# Designing an antibody Fv against a Lupinus S-protein homolog

The target is an S-protein homolog from Lupinus: MTTVYYIALFLVLACTFSNTINAAPGEVKIGLQTIIPTTGLVHFSCDSGGRFDLNRNEVHDWTVPSDKIEHCFAVWNQTSCYFNAYDDSDKGHFAVHWIVEEVAFYRSQDDLLNWELRAQWGG

The starting Fv, numbered sequentially along each chain: VH: QVQLVQSGAEVKKPGSSVKVSCKASGGTDRFYLISWVRQAPGQGLEWMGGIYPIFGLANYAQKFQGRVTITADESTSTAYMELSSLRSEDTAVYYCARSDPKKMALNFWGQGTLVTVSS VL: DIVMTQSPDSLAVSLGERATINCKSSQSLLNIVKGISFLAWYQQKPGQPPKLLIYWASTLESGVPDRFSGSGSGTDFTLTISSLQAEDVAVYYCQQFFKLPYTFGQGTKVEIK

Folding the sequences together gives this model.
């Protein structure tokens, strides 16, 4: 189910991450995209990333200090997810990328090739 | 720590509306849901609805859809629940409750507001 | 809506004995990523608001005595009071917070003897 989305969205995310290699020292680039198939907004609020709403396939990019956890809260479809868009498990990486779909949140570090299930809607 | 203080008890006639307030003090977190839960005399707990103040997004249990309106005013740290077209069955204690953002369970509760609906 | 069902409806237990309350959800409350279930237990005494005892099925809230414990995962959950005290006479509710609308079990009244 989500594997096919990885291939299709990899090319889109690669284009949006073209500037992540140029992040300032002590900063990390965060990119987040939703691929939720239903219409409607996913509402986000993050410590450094601010408040933003995404339609399907829209991307939000921002930078965070590499020494602080980036706490985020998302709401969609009568459910929510509290997640760390950047935390200690990301130290040493220059970019962190997220795909948010109807069940779960996937993370890739730096290269957009390796995706890990890191959070799930609920709670 | 967060404290929730609700408005006082009310006596209402059938067909009217009631608006209960819930003022928060303490706490700095923005990522929470404020819930309204009622309890009729001798009965269990019933979730009516809630609001995510950071997004201004309210959700309602289907039973109350169309009769309840939940709002929040972040400038005063106060949430409101308004229930319209009151019936005798709406006689209950109404609680506001909110979570610690990371736990998400309802760990902060107001003292409750008794609403009595009688002719 | 996720239906929460408690058993028994009422329970009489001698002081110092174990009380056990069961709660079942109509669908899984498990967050497979975190390995935790989004289930809470509340205690309510007459004339008082509910008080959170346990969240994430088994995590004890601060200030709650360690004679209270929670277990279970997914759809089947248990609240245990290992040695009932007089102040534990109350109604106990389970509640899911996996998705809105939040829903409570019908409650279990615990009495002495």

All structures and binding outcomes here are predictions, with no measurements behind them.

## The light chain and the target's C-terminal tail

The first round makes light F38K in CDR-L1, which is likely to be detrimental to binding relative to the starting design. Light Phe38 lies against target Gly122 and Gly123, whereas lysine only grazes them. Glycines expose their backbone, which a flat ring probably covers better than a flexible, charged chain. Phe38 stays.

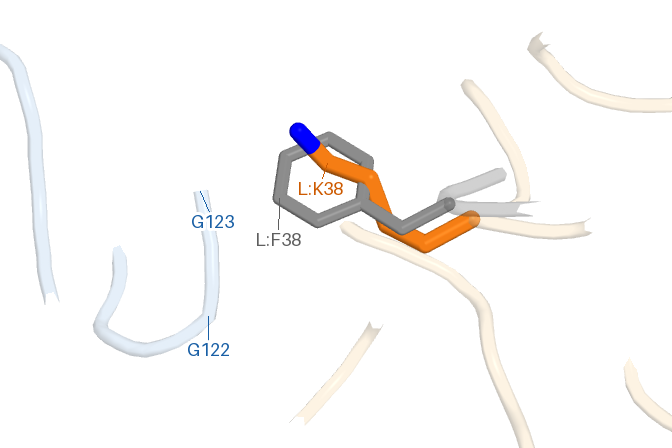
Light F38K beside target Gly122 and Gly123, with the old side chain gray, the new one orange and target residues blue. These views use one predicted model apiece and draw its polar contacts as dashes; the text counts only contacts that most of the models share.

Pairing light N31L with light F98S leaves predicted affinity severely compromised. Light Asn31 in CDR-L1 rests on target Gln120, and light Phe98 in CDR-L3 shares a backbone hydrogen bond with target Gly123. The variant cannot be placed reliably on the target, so there are no new contacts to interpret and neither change can be singled out. Both are dropped.

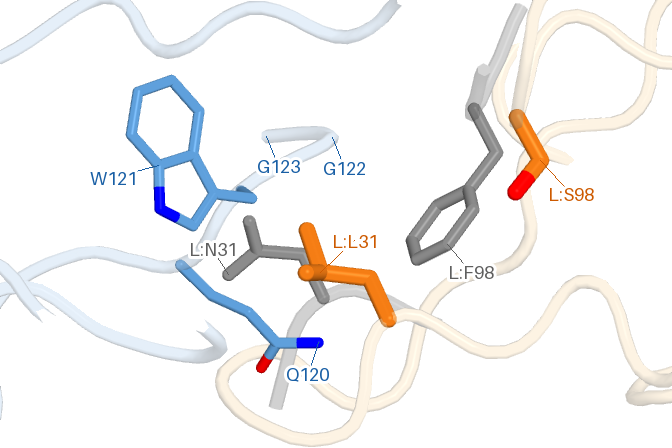
Light F98S and N31L, with target Gln120 through Gly123.

Heavy K102N with light L100G gives a binder predicted to be about equivalent. In CDR-H3, heavy position 102 loses its glancing contact with target Tyr82. In CDR-L3, light Gly100 keeps the backbone hydrogen bond to target Gln78 but gives up leucine's packing there. Heavy Asn59 now meets Gln78, and other contacts come and go, so gains may offset losses. The starting design stands.

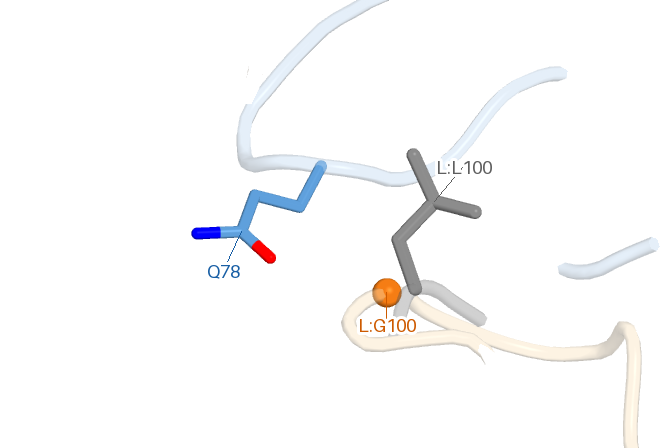
Light L100G beside target Gln78.

For light F38W, the prediction is an improvement over the best design so far. Tryptophan covers the same target residues as phenylalanine, Gly122 and Gly123. Taken with the lysine result, this suggests that the tail rewards a broad, flat surface, which the indole supplies more fully. Trp38 is carried forward.

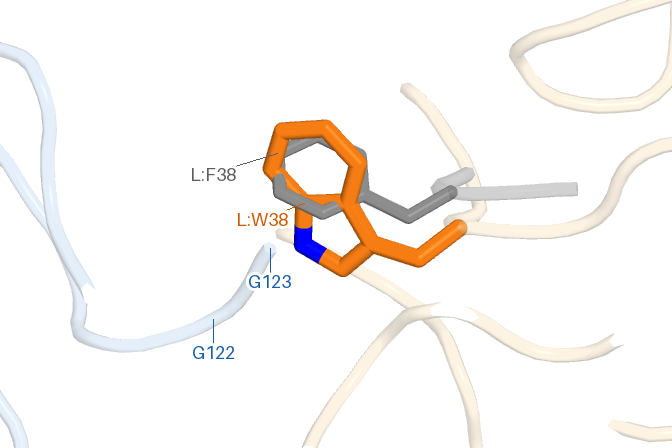
Light F38W beside target Gly122 and Gly123.

## CDR-H3, CDR-L3 and the target's Asn77 to Tyr82 stretch

Under heavy K102E and light K99R, modelled binding is better. Both lysines only skim the target, heavy Lys102 at Tyr82 and light Lys99 at Gln78 and Thr79. Heavy Glu102 now settles against Tyr82, while light Arg99 hydrogen-bonds to the backbone of target Asn77, a job suited to arginine's reach and multiple donors. Either change could account for the gain, and both are kept.

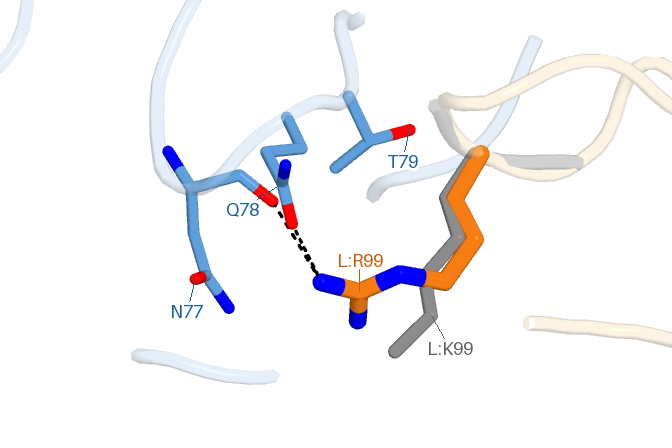
Light K99R with target Asn77, Gln78 and Thr79.

## CDR-H2 and CDR-L1 along the target's strands

With heavy I54P and light N31R installed, the Fv is expected to be a far inferior binder. Heavy Pro54 in CDR-H2 retains isoleucine's backbone hydrogen bond to target Arg51. Light Arg31 still meets target Gln120 and adds a hydrogen bond to the backbone of Trp121, but light Val33 trades target Arg118 and Ala119 for Gln120. The long arginine may displace CDR-L1, or proline may strain CDR-H2. Neither is kept.

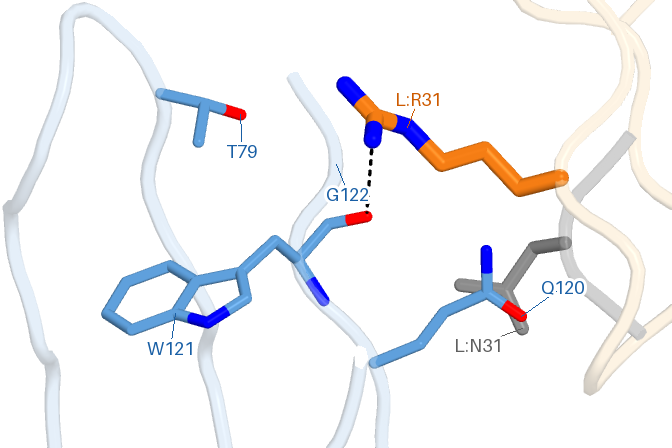
Light N31R with target Thr79, Gln120, Trp121 and Gly122.

Heavy I54W on its own is likely to be strongly detrimental to binding. Tryptophan preserves the backbone bond to target Arg51 and adds a hydrogen bond to Ser45. Elsewhere some contacts form, while light Asn31 leaves target Gln120. These shifts do not explain so large a drop, though the indole may simply be too bulky here. Ile54 stays.

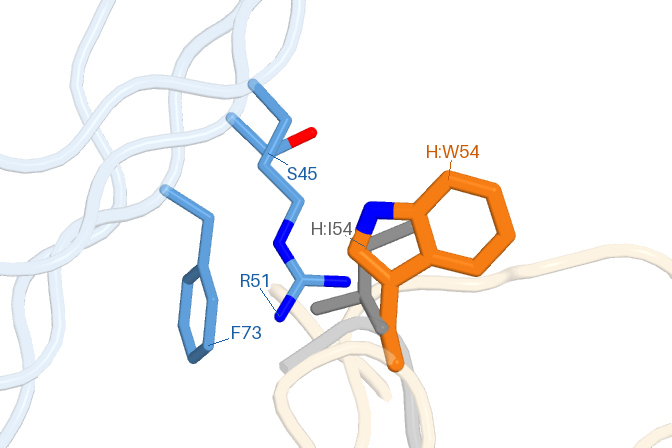
Heavy I54W with target Ser45, Arg51 and Phe73.

Combining heavy Y52F and heavy F55Y leaves computed affinity badly compromised. Without its hydroxyl, heavy position 52 holds target Phe73 and Val75 but loses Ser80. Heavy Phe55 spans target His43, Phe44, Ser45, Arg51, Phe73 and Val75. Tyrosine there gains hydrogen bonds to the backbones of Ser45 and Phe73, but forfeits the packing against Phe73 and the backbone bond to Arg51.

Heavy Phe31 in CDR-H1 also comes away from target His71, Cys72 and Tyr82. Moving a hydroxyl between rings apparently unsettles a closely fitted aromatic cluster, though each change's share is unknown. Both are discarded.

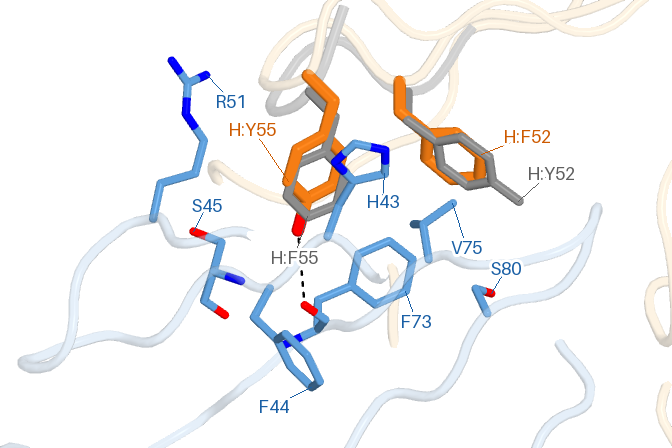
Heavy Y52F and F55Y amid target residues including His43, Ser45, Arg51, Phe73, Val75 and Ser80.

## The light chain at target Gln120 and Gly123

Light N31D with light F97Y yields a binder predicted to be improved. Light Asp31 sits against target Gln120 as asparagine does, and light Tyr97 in CDR-L3 keeps phenylalanine's packing and backbone hydrogen bond with target Gly123. The new contact is a hydrogen bond from the backbone of light Leu30 to Gln120. Aspartate, close to asparagine in shape, may help seat CDR-L1, but the tyrosine could matter as much. Both are carried forward.

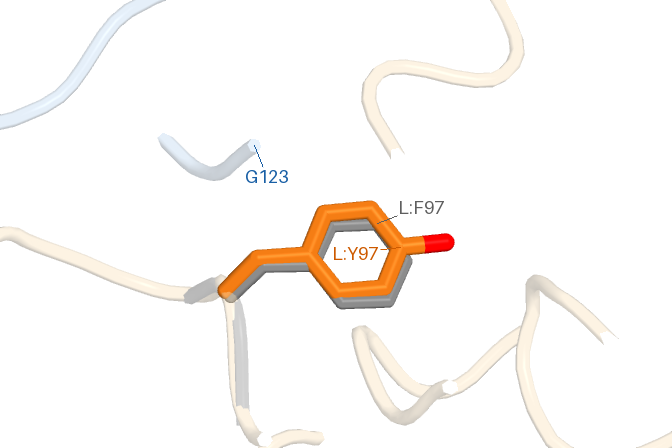
Light F97Y beside target Gly123.

## CDR-H3 at target Tyr82

For heavy P101F with light E61Q, the prediction is a decline from the best design so far. Heavy position 101 leans on target Tyr82 as either proline or phenylalanine, and light position 61 in CDR-L2 makes no lasting target contact in either form. The contacts offer no explanation, and the pair is set aside.

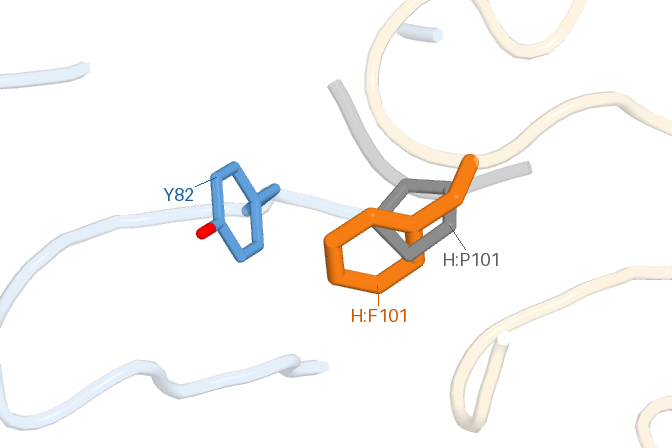
Heavy P101F beside target Tyr82.

Under heavy P101F and heavy K103R, binding is computed to be worse. Heavy position 103 does not engage the target consistently as lysine or arginine. Heavy Phe101 again meets target Tyr82, but this time its neighbour Glu102 loses contact with that ring. Neither change is adopted.

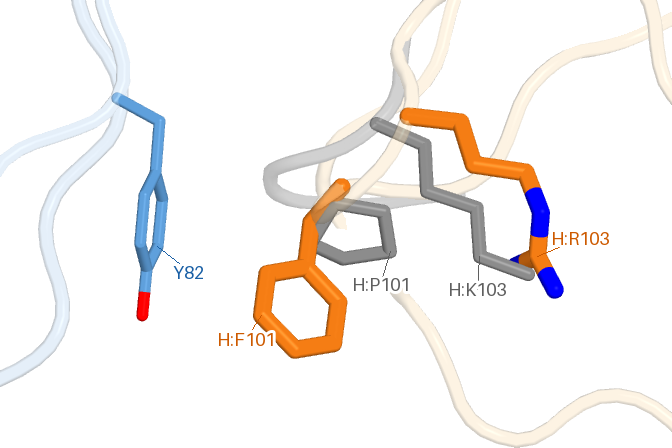
Heavy P101F and K103R, with target Tyr82.

With only heavy P101F installed, the Fv is expected to be an inferior binder, so this change could account for the previous two results. Phe101 keeps proline's contact with target Tyr82, and heavy Glu102 again loses its own. That loss is not seen in the pairing with light E61Q, so a likelier common cause is that proline's compact, rigid ring helps shape CDR-H3. Pro101 stays.

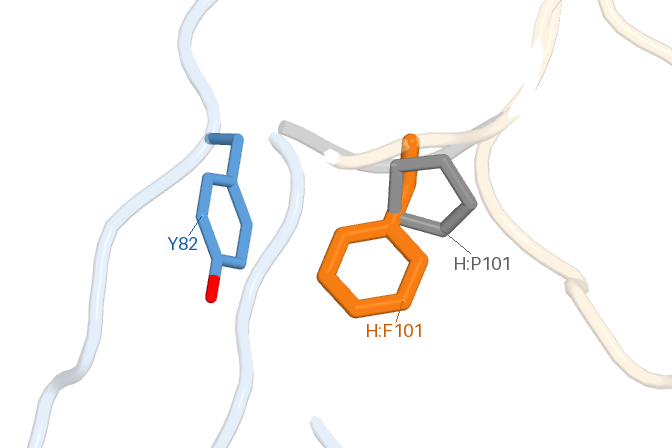
Heavy P101F as a single change, with target Tyr82.

Heavy P101F together with light Y102W is likely to be highly detrimental. Heavy Phe101 now reaches target Phe73 as well as Tyr82, while light position 102 in CDR-L3 merely brushes target Gly123 with either ring. Heavy Ile54, Glu102 and Met104 lose their packing against target Ser45, Tyr82 and Gly123, respectively. The drop exceeds that for P101F alone, suggesting that the tryptophan adds crowding in this combination. Both are dropped.

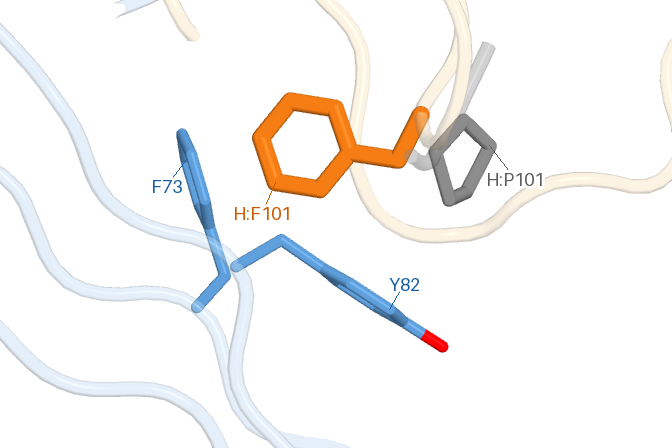
Heavy P101F with target Phe73 and Tyr82.

## The rings around the target's terminal glycines

Light W38Y with light Y97P leaves predicted affinity greatly compromised. Light Tyr38 fails to maintain tryptophan's hold on target Gly122 and Gly123. Light Pro97 hardly reaches Gly123, losing tyrosine's packing and backbone hydrogen bond. Backbone bonds from light Leu30 to target Gln120 and light Phe98 to target Thr79 also disappear. Proline may distort CDR-L3, and since the similarly sized Phe38 does reach the glycines, ring size alone seems an insufficient explanation. Trp38 and Tyr97 remain.

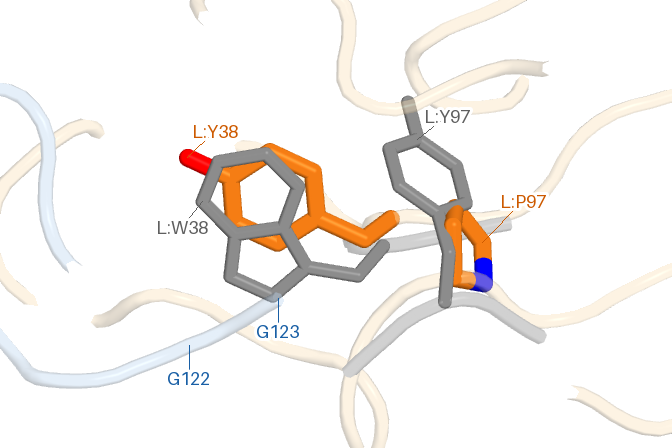
Light W38Y and Y97P with target Gly122 and Gly123.

## CDR-H1

Heavy T28G gives a binder predicted to be roughly equivalent. Neither threonine nor glycine makes a persistent target contact, which probably explains why removing the side chain matters little. Thr28 is retained.

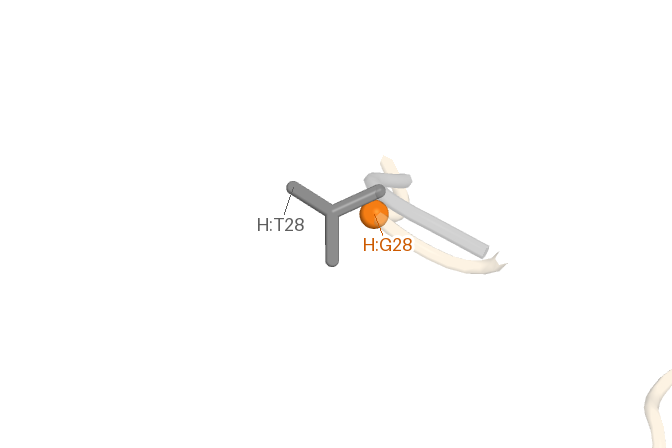
Heavy T28G, with no target residue near enough to draw.

## The whole interface

The best design overall carries heavy K102E and light N31D, F38W, F97Y and K99R. Its interface is modelled with confidence, and it is predicted to bind far better than the starting Fv.

Its sequence: VH: QVQLVQSGAEVKKPGSSVKVSCKASGGTDRFYLISWVRQAPGQGLEWMGGIYPIFGLANYAQKFQGRVTITADESTSTAYMELSSLRSEDTAVYYCARSDPEKMALNFWGQGTLVTVSS VL: DIVMTQSPDSLAVSLGERATINCKSSQSLLDIVKGISWLAWYQQKPGQPPKLLIYWASTLESGVPDRFSGSGSGTDFTLTISSLQAEDVAVYYCQQYFRLPYTFGQGTKVEIK

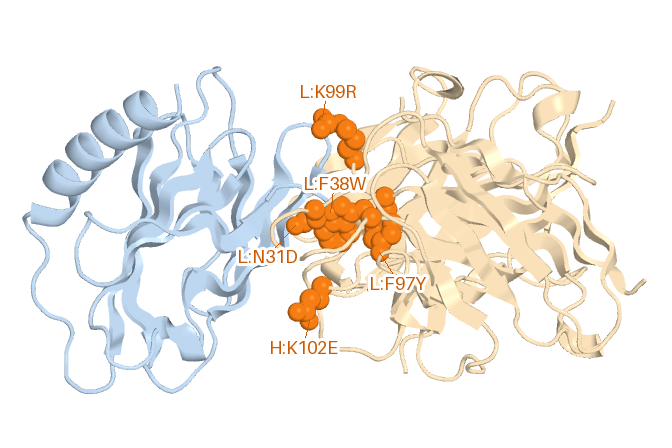
The final complex, with the target pale blue, the binder pale orange and side chains that differ from the start as orange spheres.

On the target's strands around Ser45, Phe73 and Val75, the predictions favor keeping the largely hydrophobic cluster of heavy Phe31, Tyr52, Ile54 and Phe55. At target Tyr82, they favor compact proline over phenylalanine at heavy 101.

At the target's glycine tail, they favor a broad aromatic at light 38, where tryptophan is the one gain traced to a single change, along with a CDR-L3 backbone able to hydrogen-bond to Gly123. The other gains come in pairs: acidic heavy Glu102 with long, basic light Arg99, and small, acidic light Asp31 with aromatic light Tyr97.

They disfavor lysine at light 38 and the bulky rings tried at heavy 54 and 101. On evidence from paired changes only, they also argue against proline at heavy 54 or light 97, leucine or arginine at light 31, serine at light 98, tryptophan at light 102, and moving the hydroxyl from heavy 52 to 55. Several of the weakest predicted binders gain hydrogen bonds, so a new bond appears to count for little when the surrounding fit is disturbed.